# Mutating an antibody Fv against a Micrococcales LysR substrate-binding domain

The target was a LysR substrate binding domain-containing protein from Micrococcales.

Target sequence: MPRDLVIVSHAAPDLAAFVVAGADIAPDLRLRTLDGAAVTEIVDRSGTAVLSIALPELLEAPGEPARLLPATTDGPVWWTEAWAPWGPSGDVGVRVARAFADAIGGRCVVEDGS

Starting Fv, numbered sequentially along each chain: VH: QVQLQQPGTDLVKPGASVKLSCKASGYTLTSYKMHWVKQRPGQGLEWIGNIYSLAGRTNQNEKFKNKATLTVDKSSSTAYMHLSSLTSEDSAVYYCAIIQEGQEYWGQGTTLTVSS VL: DIVMTQSQKFMSTSVGDRVSVTCKASQNVNSNLAWYQQKPGQSPKALIYSASSRASGVPDRFTGSGSGTDFTLTISDVQSEDLTEYFCEQDKSRPVTFGGGTKLEIK

In silico complex, binder last:
């Protein structure tokens, strides 16, 4: 099983902004789309996917995910699932996901408890 | 340590439905993603899908989208898999699994027998 | 779906031998490949992540290698408890898919 994670945010995620947010972590990152753009990969210089990102979904009932966001913010809640490989390339992917979440005022939850 | 507790066996008739349970216990159960895996004798392992406990969101193998429904009861730390319209092809061992702190934890599996 | 193929369903070996179990992916999975061990009556146990990284508590005699489409699990100095079944798994793309398994048997 991969390293699963989710980003919760009030702002609708722009998947191209993952590369921008990760520029200080790994400046040669690029986007690659799969399955008719249903999955977007963040790839390094070698073409290795450091992070795979599913299409963001607007939650109809925000519920407990909304509680992860700052109490001073409100609005619709977006749910963006992603996954990373294990090892150094996936460590880069997780760091990029966290940087993106921070940049949009969201929260990144990594399912390995990190 | 995380532990996943599953009933050992279940016997059901063709055409019926069954709800298999997986109870998680141990530390750090505030958020997890429960995976479900099917194993028929001699057939290997098949990933059924997963459910994210935080929002009840699921990802399922298309093969199982009309067979299995995944749910979670966060208050009891129990995940469920509902299997419908049972046939002999559904006779298998069903595992649940989670990842915590870089470790995979698997339940011991439920042996489901669908017999006329 | 990405098909994972373990061409040898059964392999005969002896305690103390070196054996290699192979796995092929139908398309590139990078290094997103895990190996699982399953003993009779038990759940699967993860051995190798990311093609070559041993999971916690896995003995050094288990090594994983390969990338792309061709992967190998090598067991050096085979022990009696290693005479069981091994599965590969790709986790690059959903759905997650497993190989058909390879059973190691006493020669």
């Amino acid at each position: 099983m991969p390293r699963d994670l989710v980003i919760v945010s009030h702002a609708a995620p722009d998947l191209a902004a993952f590369v921008v947010a990760g520029a200080d972590i790994a400046p040669d990152l690029r986007l690659r789309t799969l399955d008719g753009a249903a999955v977007t990969e963040i790839v390094d210089r070698s073409g290795t996917a450091v992070l795979s990102i599913a299409l963001p979904e607007l939650l109809e009932a925000p519920g407990e995910p909304a509680r992860l966001l700052p109490a001073t913010t409100d609005g619709p809640v977006w749910w963006t699932e992603a996954w990373a490989p294990w090892g150094p390339s996936g460590d880069v992917g997780v760091r990029v996901a966290r940087a993106f979440a921070d940049a949009i005022g969201g929260r990144c939850v990594v399912e390995d408890g990190s | 340590q995380v532990q996943l507790q599953q009933p050992g066996t279940d016997l059901v008739k063709p055409g019926a439905s069954v709800k298999l349970s997986c109870k998680a216990s141990g530390y750090t159960l505030t958020s997890y993603k429960m995976h479900w895996v099917k194993q028929r004798p001699g057939q290997g392992l098949e990933w059924i899908g997963n459910i994210y406990s935080l929002a009840g969101r699921t990802n399922q193998n298309e093969k199982f989208k009309n067979k299995a429904t995944l749910t979670v009861d966060k208050s009891s730390s129990t995940a469920y898999m509902h299997l419908s319209s049972l046939t002999s092809e559904d006779s298998a061992v069903y595992y649940c699994a989670i990842i915590q702190e870089g470790q995979e934890y698997w339940g011991q599996g439920t042996t489901l027998t669908v017999s006329s | 779906d990405i098909v994972m193929t373990q061409s040898q369903k059964f392999m005969s070996t002896s305690v103390g031998d070196r054996v290699s179990v192979t796995c092929k992916a139908s398309q590139n999975v990078n290094s997103n490949l895990a190996w699982y061990q399953q003993k009779p009556g038990q759940s699967p146990k993860a051995l190798i992540y990311s093609a070559s990284s041993r999971a916690s508590g896995v003995p050094d005699r288990f090594t994983g290698s390969g990338s792309g489409t061709d992967f190998t699990l090598t067991i050096s100095d085979v022990q009696s408890e290693d005479l069981t079944e091994y599965f590969c798994e790709q986790d690059k793309s959903r759905p997650v898919t497993f190989g058909g398994g390879t059973k190691l048997e006493i020669k």

All structures and outcomes here were computed by structure prediction, and none was checked experimentally.

## 1. VL Tyr49Met + Lys92His + Arg94Met

Framework Tyr49 lay against target Trp86. In CDR-L3, Lys92 bonded to target Glu41 and Trp83, while Arg94 salt-bridged Asp4 and Glu81 and leaned on Trp83. With these mutations installed, predicted binding was far poorer. Met49 retained Trp86 and His92 hydrogen-bonded to Glu41, but Met94 made no lasting contact. Removing two positive charges from an acidic surface was the likely cost.

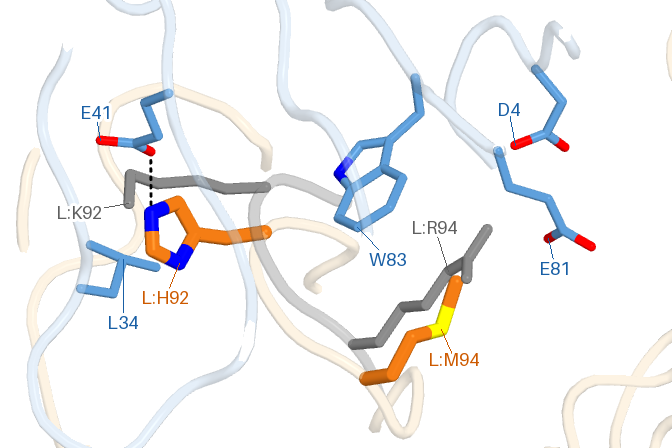
VL Lys92His + Arg94Met near target Asp4, Glu41, Glu81 and Trp83, with old side chains gray, new ones orange and target residues blue. These views use one predicted model apiece and draw its polar contacts as dashes; the text counts only contacts that most of the models share.

## 2. VH Gln100Tyr

Gln100, in CDR-H3, only brushed target Asp112 and Gly113. The mutant was expected to bind more tightly and became the baseline. Tyr100 itself merely grazed Asp112, so any benefit was probably indirect: VH His35 and Asn50 gained hydrogen bonds to target Glu111 and Asp4, respectively, although other contacts lapsed.

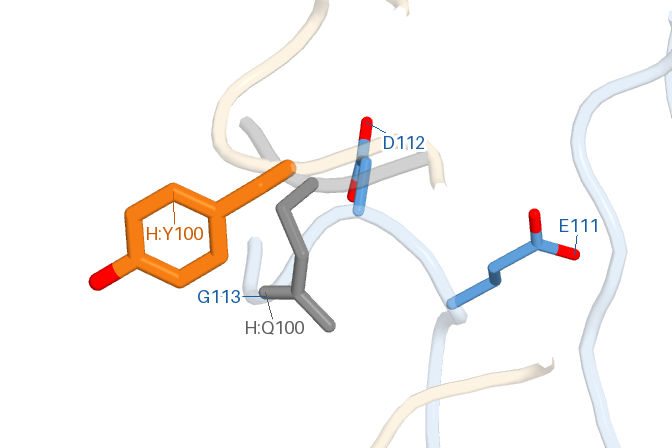
VH Gln100Tyr beside target Glu111, Asp112 and Gly113.

## 3. VH Asn59Arg

Asn59, in CDR-H2, hydrogen-bonded to target Glu81. Predicted affinity came out lower. Arg59 formed salt bridges with target Glu57 and Glu81, but VH Lys33 lost its own to Glu81. The long cation may have displaced a neighbor more than it added anything.

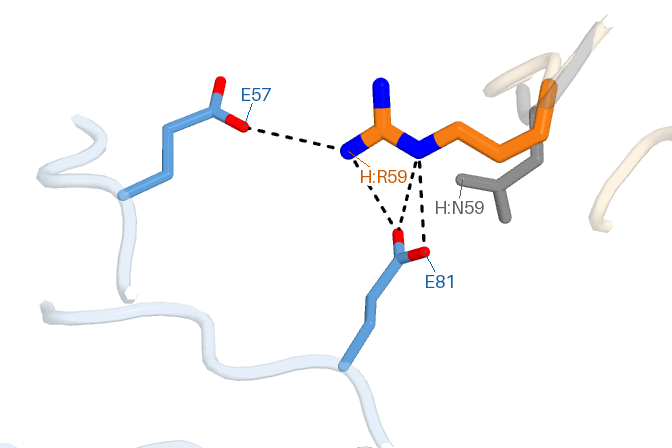
VH Asn59Arg with target Glu57 and Glu81.

## 4. VH Arg57Lys + VL Ser50Asn + Pro95Thr

CDR-H2 Arg57 salt-bridged target Glu57 and rested on Leu59, Pro65 and Trp79. CDR-L2 Ser50 hydrogen-bonded to the target's Trp86 backbone, and CDR-L3 Pro95 had no stable contact. The combination strengthened predicted binding and was carried forward.

Lys57 kept Glu57 and Trp79, Asn50 added packing against Trp86 to its hydrogen bond, and Thr95 stayed clear. VH Tyr52 also gained contacts with target Leu5 and Glu81. The fit may have been snugger, but no single mutation could be credited.

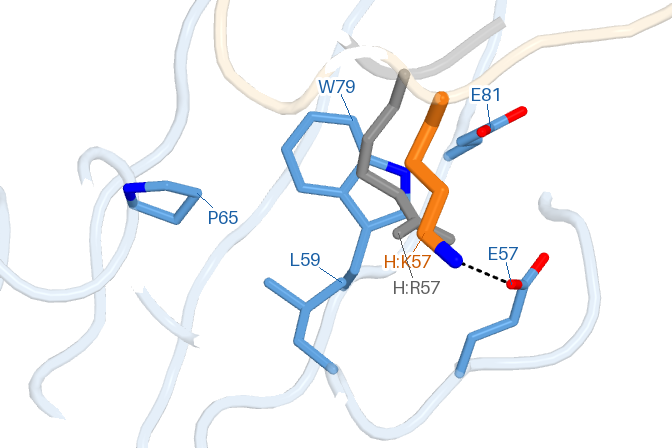
VH Arg57Lys among target Glu57, Leu59, Pro65 and Trp79.

## 5. VH Asn59Gln + Ala97Asn + VL Arg94Tyr

Asn59 and Arg94 both engaged target Glu81, Arg94 also covered Trp83, and CDR-H3 Ala97 skimmed Met1. This mutant was modelled as binding much more weakly than the baseline. Gln59 and Asn97 reproduced the old contacts, whereas Tyr94 kept only Trp83, making the lost salt bridge the main suspect.

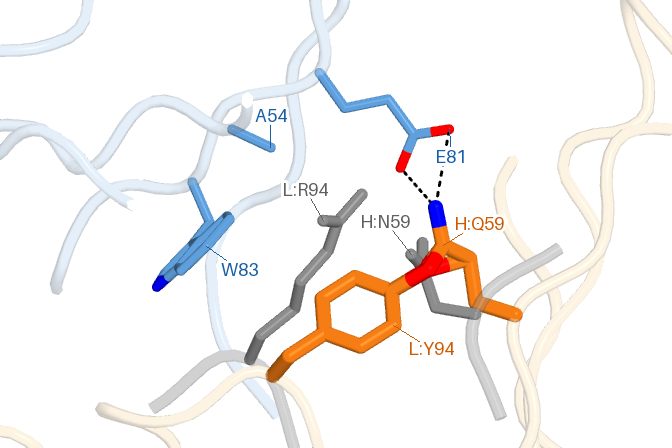
VL Arg94Tyr + VH Asn59Gln near target Glu81 and Trp83.

## 6. VH Tyr52Arg

CDR-H2 Tyr52 hydrogen-bonded to the target's Leu5 backbone and nestled among Val6, Trp79, Glu81 and Glu111. With arginine introduced, the computed verdict was impairment. Arg52 paired with both glutamates but lost Leu5 and Val6. Added charge apparently could not replace a ring suited to this partly hydrophobic patch.

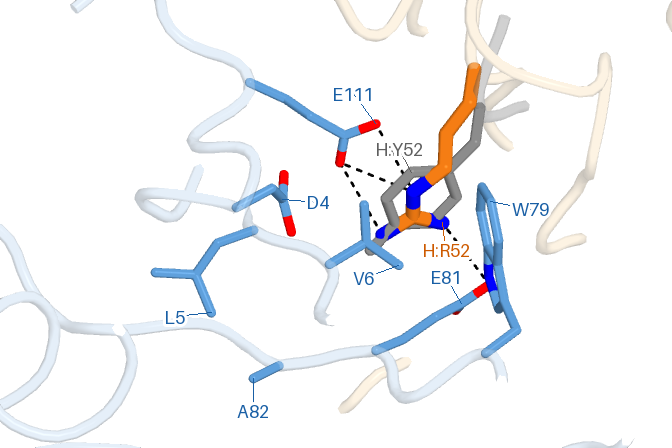
VH Tyr52Arg among target Leu5, Val6, Trp79, Glu81 and Glu111.

## 7. VH Ala55Gly + VL Asp91Asn + Arg94Tyr

CDR-H2 Ala55 sat against target Pro65 and Trp79. CDR-L3 Asp91 touched Met1 and Pro2, hydrogen-bonding to the Met1 backbone, and Arg94 held Glu81 and Trp83. These mutations gave an inferior binder in the prediction. Gly55 hardly reached the target, Asn91 lost the hydrogen bond and Tyr94 lacked the salt bridge. Any of these could have contributed.

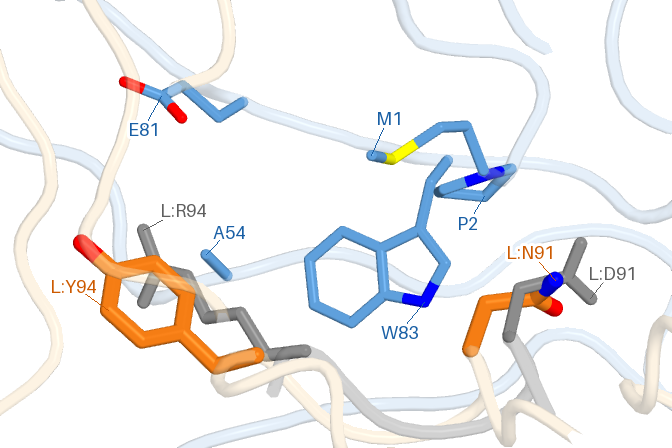
VL Asp91Asn + Arg94Tyr with target Met1, Pro2, Glu81 and Trp83.

## 8. VH Lys57Gly

Lys57 salt-bridged target Glu57 and lay on Trp79. The glycine mutant was expected to bind less tightly. Both contacts vanished, leaving only a faint touch on Glu81, and glycine may also have loosened the loop.

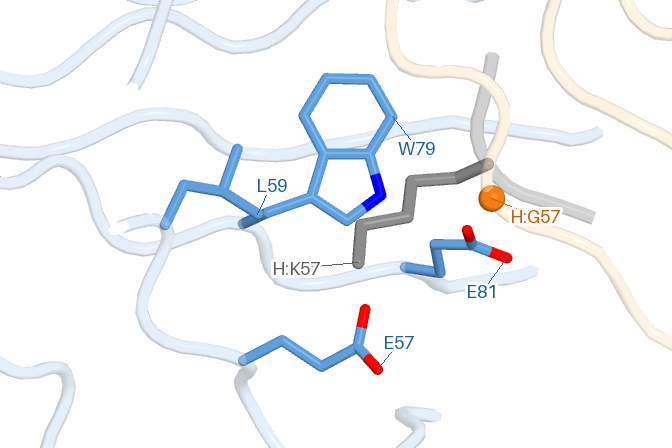
VH Lys57Gly near target Glu57, Trp79 and Glu81.

## 9. VH Lys57Ser

Serine replaced the same lysine facing target Glu57 and Trp79. Predicted affinity was essentially unchanged, and the baseline kept Lys57. Ser57 hydrogen-bonded to Trp79 and Glu81. Read alongside glycine, this suggested that the salt bridge was dispensable provided a side chain still engaged the patch.

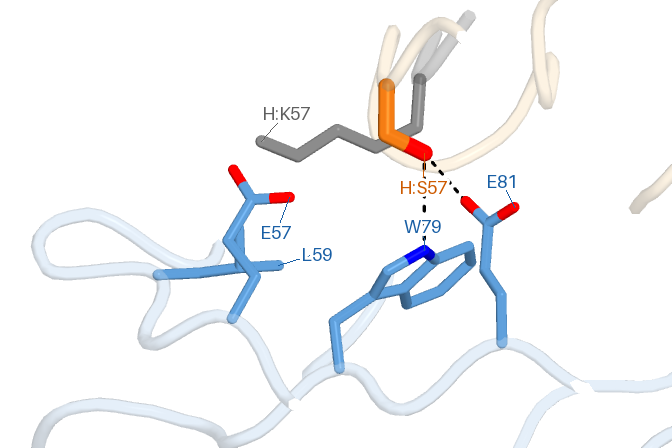
VH Lys57Ser near target Glu57, Trp79 and Glu81.

## 10. VL Lys92Val + Ser93Glu + Arg94Tyr

These consecutive CDR-L3 residues all touched target Trp83, Ser93 only lightly, while Lys92 and Arg94 salt-bridged Glu41 and Glu81. The mutations greatly weakened predicted binding. Tyr94 contacted Ala54 and Trp83 and hydrogen-bonded to Glu81, but Val92 and Glu93 made only glancing contacts. Trading two cations for an anion, with Glu93 near target Asp35, probably suited this acidic face badly.

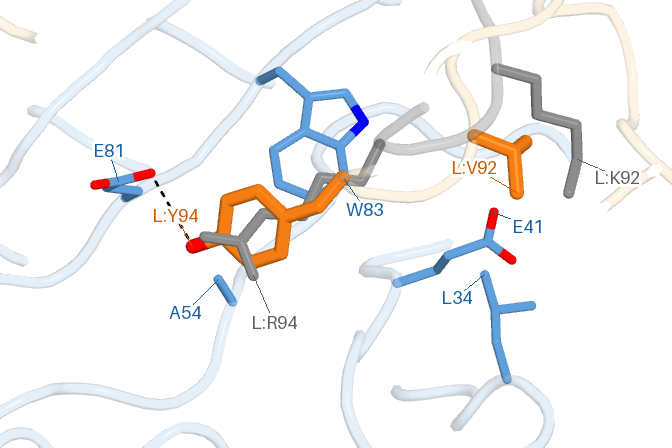
VL Lys92Val + Arg94Tyr with target Glu41, Ala54, Glu81 and Trp83.

## 11. VH Tyr32His + Leu54Asn + Asn59Leu

The backbone of CDR-H1 Tyr32 hydrogen-bonded to target Glu111. CDR-H2 Leu54 fitted against Glu64, Pro65, Leu68 and Trp79, and Asn59 bonded to Glu81. This mutant was computed to bind more weakly. His32 still engaged Glu111, but Asn54 scarcely touched its largely nonpolar site and Leu59 had no steady partner. Both CDR-H2 mutations plausibly mismatched their surroundings.

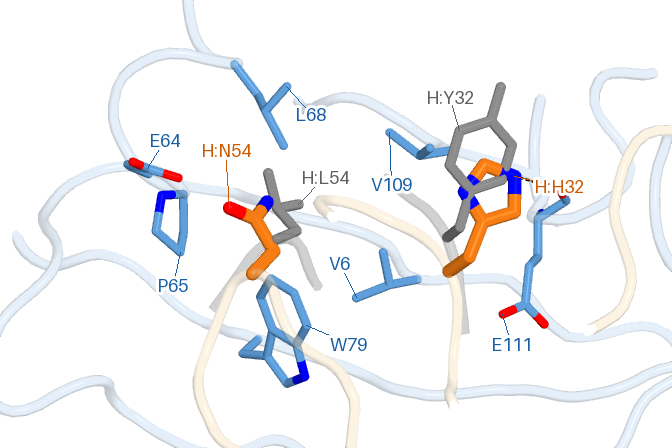
VH Leu54Asn + Tyr32His with target Pro65, Leu68, Trp79 and Glu111.

## 12. VH Tyr100Gln + Gln103Arg + VL Asn32Arg

In CDR-H3, Tyr100 grazed target Asp112 and Gln103 had no persistent contact, while CDR-L1 Asn32 brushed Pro85. The predicted verdict was improvement, and this mutant became the baseline.

The restored Gln100 hydrogen-bonded to the target's Glu111 backbone, Arg32 settled against Pro85, and Arg103 remained unpaired. Extra positive charge may have complemented the acidic target, though the mutations were not separated. The gain came despite the loss of the VL Lys92 salt bridge and the VL Asp91 hydrogen bond.

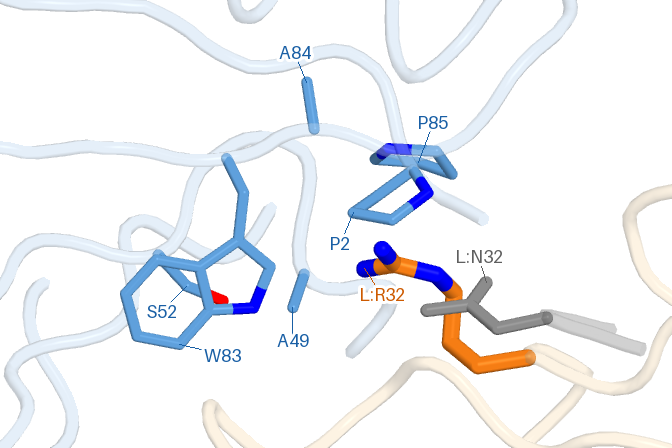
VL Asn32Arg near target Trp83, Ala84 and Pro85.

## 13. VH Asn59Arg + Ile99Asn + Gly102Lys

Asn59 bonded to target Glu81. In CDR-H3, Ile99 packed against Met1, Trp86 and Asp112, and Gly102 skimmed Trp86. With all three replaced, the modelled binder was far inferior. Arg59, already unfavorable alone, salt-bridged Glu81. Asn99 retained Trp86 and bonded to the Pro2 backbone but lost Met1. Lys102 contacted Trp86 and Asp112 yet approached target Arg3. Lost hydrophobic packing and charge repulsion probably compounded the damage.

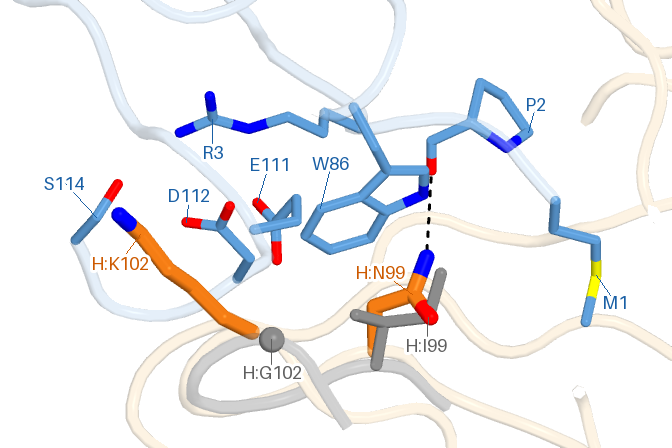
VH Ile99Asn + Gly102Lys among target Met1, Pro2, Arg3, Trp86 and Asp112.

## 14. VH Gln100Leu + VL Asp91Asn + Arg94Asp

Gln100 bonded to the target's Glu111 backbone, Asp91 touched Met1 and Pro2, and Arg94 held Glu81 and Trp83. The mutant was expected to bind far less tightly. Leu100 lost its hydrogen bond, Asn91 exchanged Met1 for a bond to Trp83, and Asp94 kept only Trp83. Reversing the charge beside Glu81 seemed the likeliest cause.

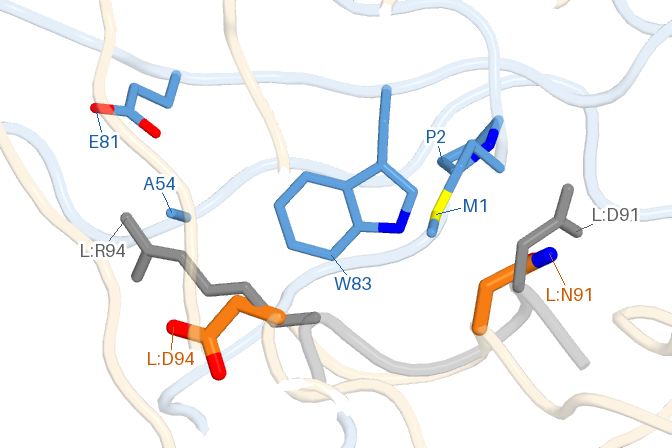
VL Asp91Asn + Arg94Asp with target Met1, Pro2, Glu81 and Trp83.

## 15. VH Gln100Glu

This mutation turned the amide bonded to target Glu111 into a carboxylate. Predicted affinity fell sharply. The complex could not be placed reliably, so its contacts were unknown, but repulsion from target Glu111 and Asp112 was a reasonable inference.

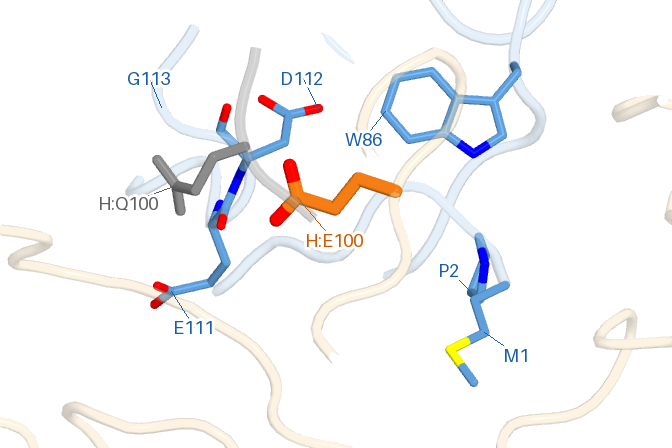
VH Gln100Glu, laid onto the baseline pose, near target Glu111 and Asp112.

## 16. VH Gln100Leu

Here leucine alone replaced the glutamine bonded to target Glu111. It left predicted binding about the same, and Gln100 was retained. Leu100 only brushed Asp112 and Gly113, so the hydrogen bond appeared optional. This also pointed to the VL mutations as the source of mutant 14's decline.

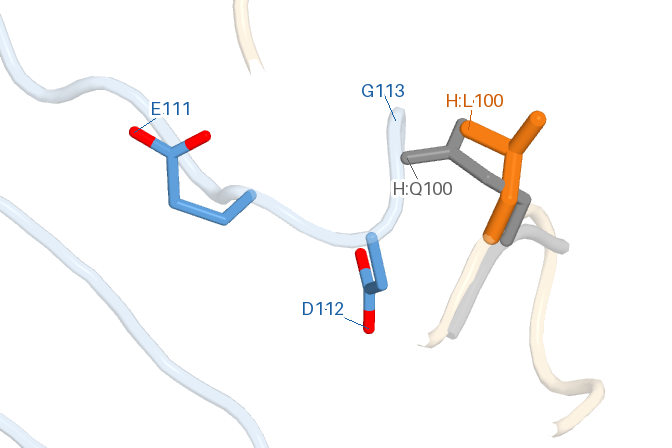
VH Gln100Leu beside target Glu111, Asp112 and Gly113.

## 17. VL Asn30Arg + Glu89Thr + Asp91His

CDR-L1 Asn30 grazed target Arg32. In CDR-L3, Glu89 hydrogen-bonded to the target's Met1 backbone, and Asp91 lay against Met1 and Pro2. This mutant was predicted to bind much more weakly. Arg30 reached Leu34, but Thr89 and His91 disengaged, the pose shifted, and CDR-H1 lost contacts with Glu111 and Asp4. Removing both acids from around the target's positively charged amino terminus probably released an anchor.

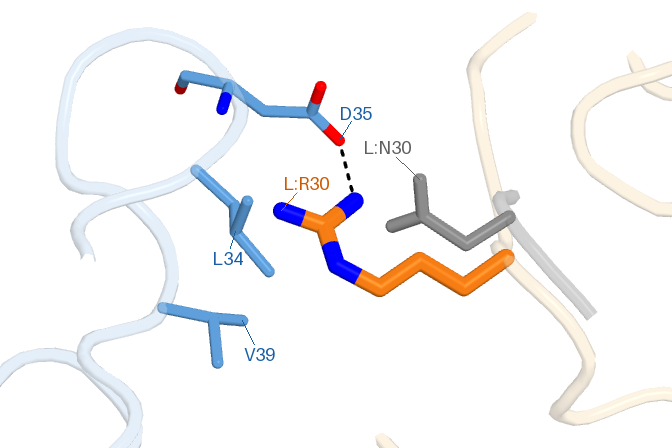
VL Asn30Arg near target Leu34, Asp35 and Val39, with the old binder laid onto the new pose.

## The best design and what the target wanted

Mutant 12 was best overall, with a confidently modelled interface and far better predicted binding than the start. It carried VH Arg57Lys + Gln103Arg and VL Asn32Arg + Ser50Asn + Pro95Thr.

Final Fv: VH: QVQLQQPGTDLVKPGASVKLSCKASGYTLTSYKMHWVKQRPGQGLEWIGNIYSLAGKTNQNEKFKNKATLTVDKSSSTAYMHLSSLTSEDSAVYYCAIIQEGREYWGQGTTLTVSS VL: DIVMTQSQKFMSTSVGDRVSVTCKASQNVNSRLAWYQQKPGQSPKALIYNASSRASGVPDRFTGSGSGTDFTLTISDVQSEDLTEYFCEQDKSRTVTFGGGTKLEIK

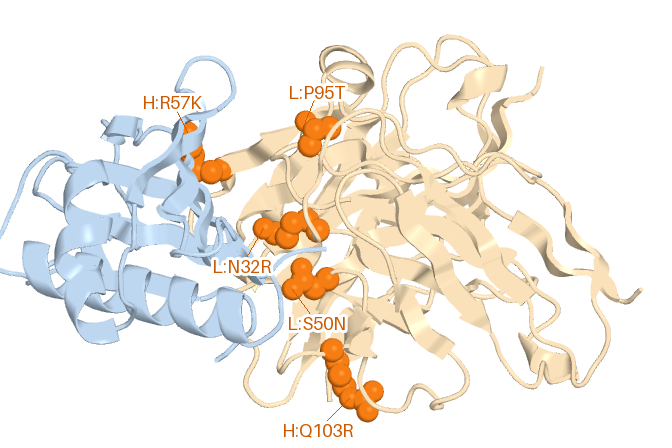
The final complex, with the target pale blue, the binder pale orange and side chains differing from the start as orange spheres.

The predictions favored enclosing target Met1 with hydrophobic VH Ile99 and Trp106, hydrogen-bonding VL Tyr36, and acidic VL Glu89 and Asp91. They also favored cations at VH Lys33, facing target Asp4, and VL Arg94, facing Glu81. Every mutant lacking Arg94 fared worse, though it was never changed alone.

Around target Trp79, the preferred set was aromatic VH Tyr52, nonpolar Leu54 and Ala55, and lysine or serine at 57, with the small amide of Asn59 meeting Glu81. CDR-H1 held target Glu111, while VL Arg32, Tyr49 and Asn50 covered Pro85 and Trp86. VH position 100 accepted varied neutral side chains.

The predictions argued against glutamate at VH 100, glycine at VH 57, and stripping charge from CDR-L3. Even on this acidic target, they also disfavored arginine at VH 52 or 59, where new salt bridges came at the expense of existing contacts.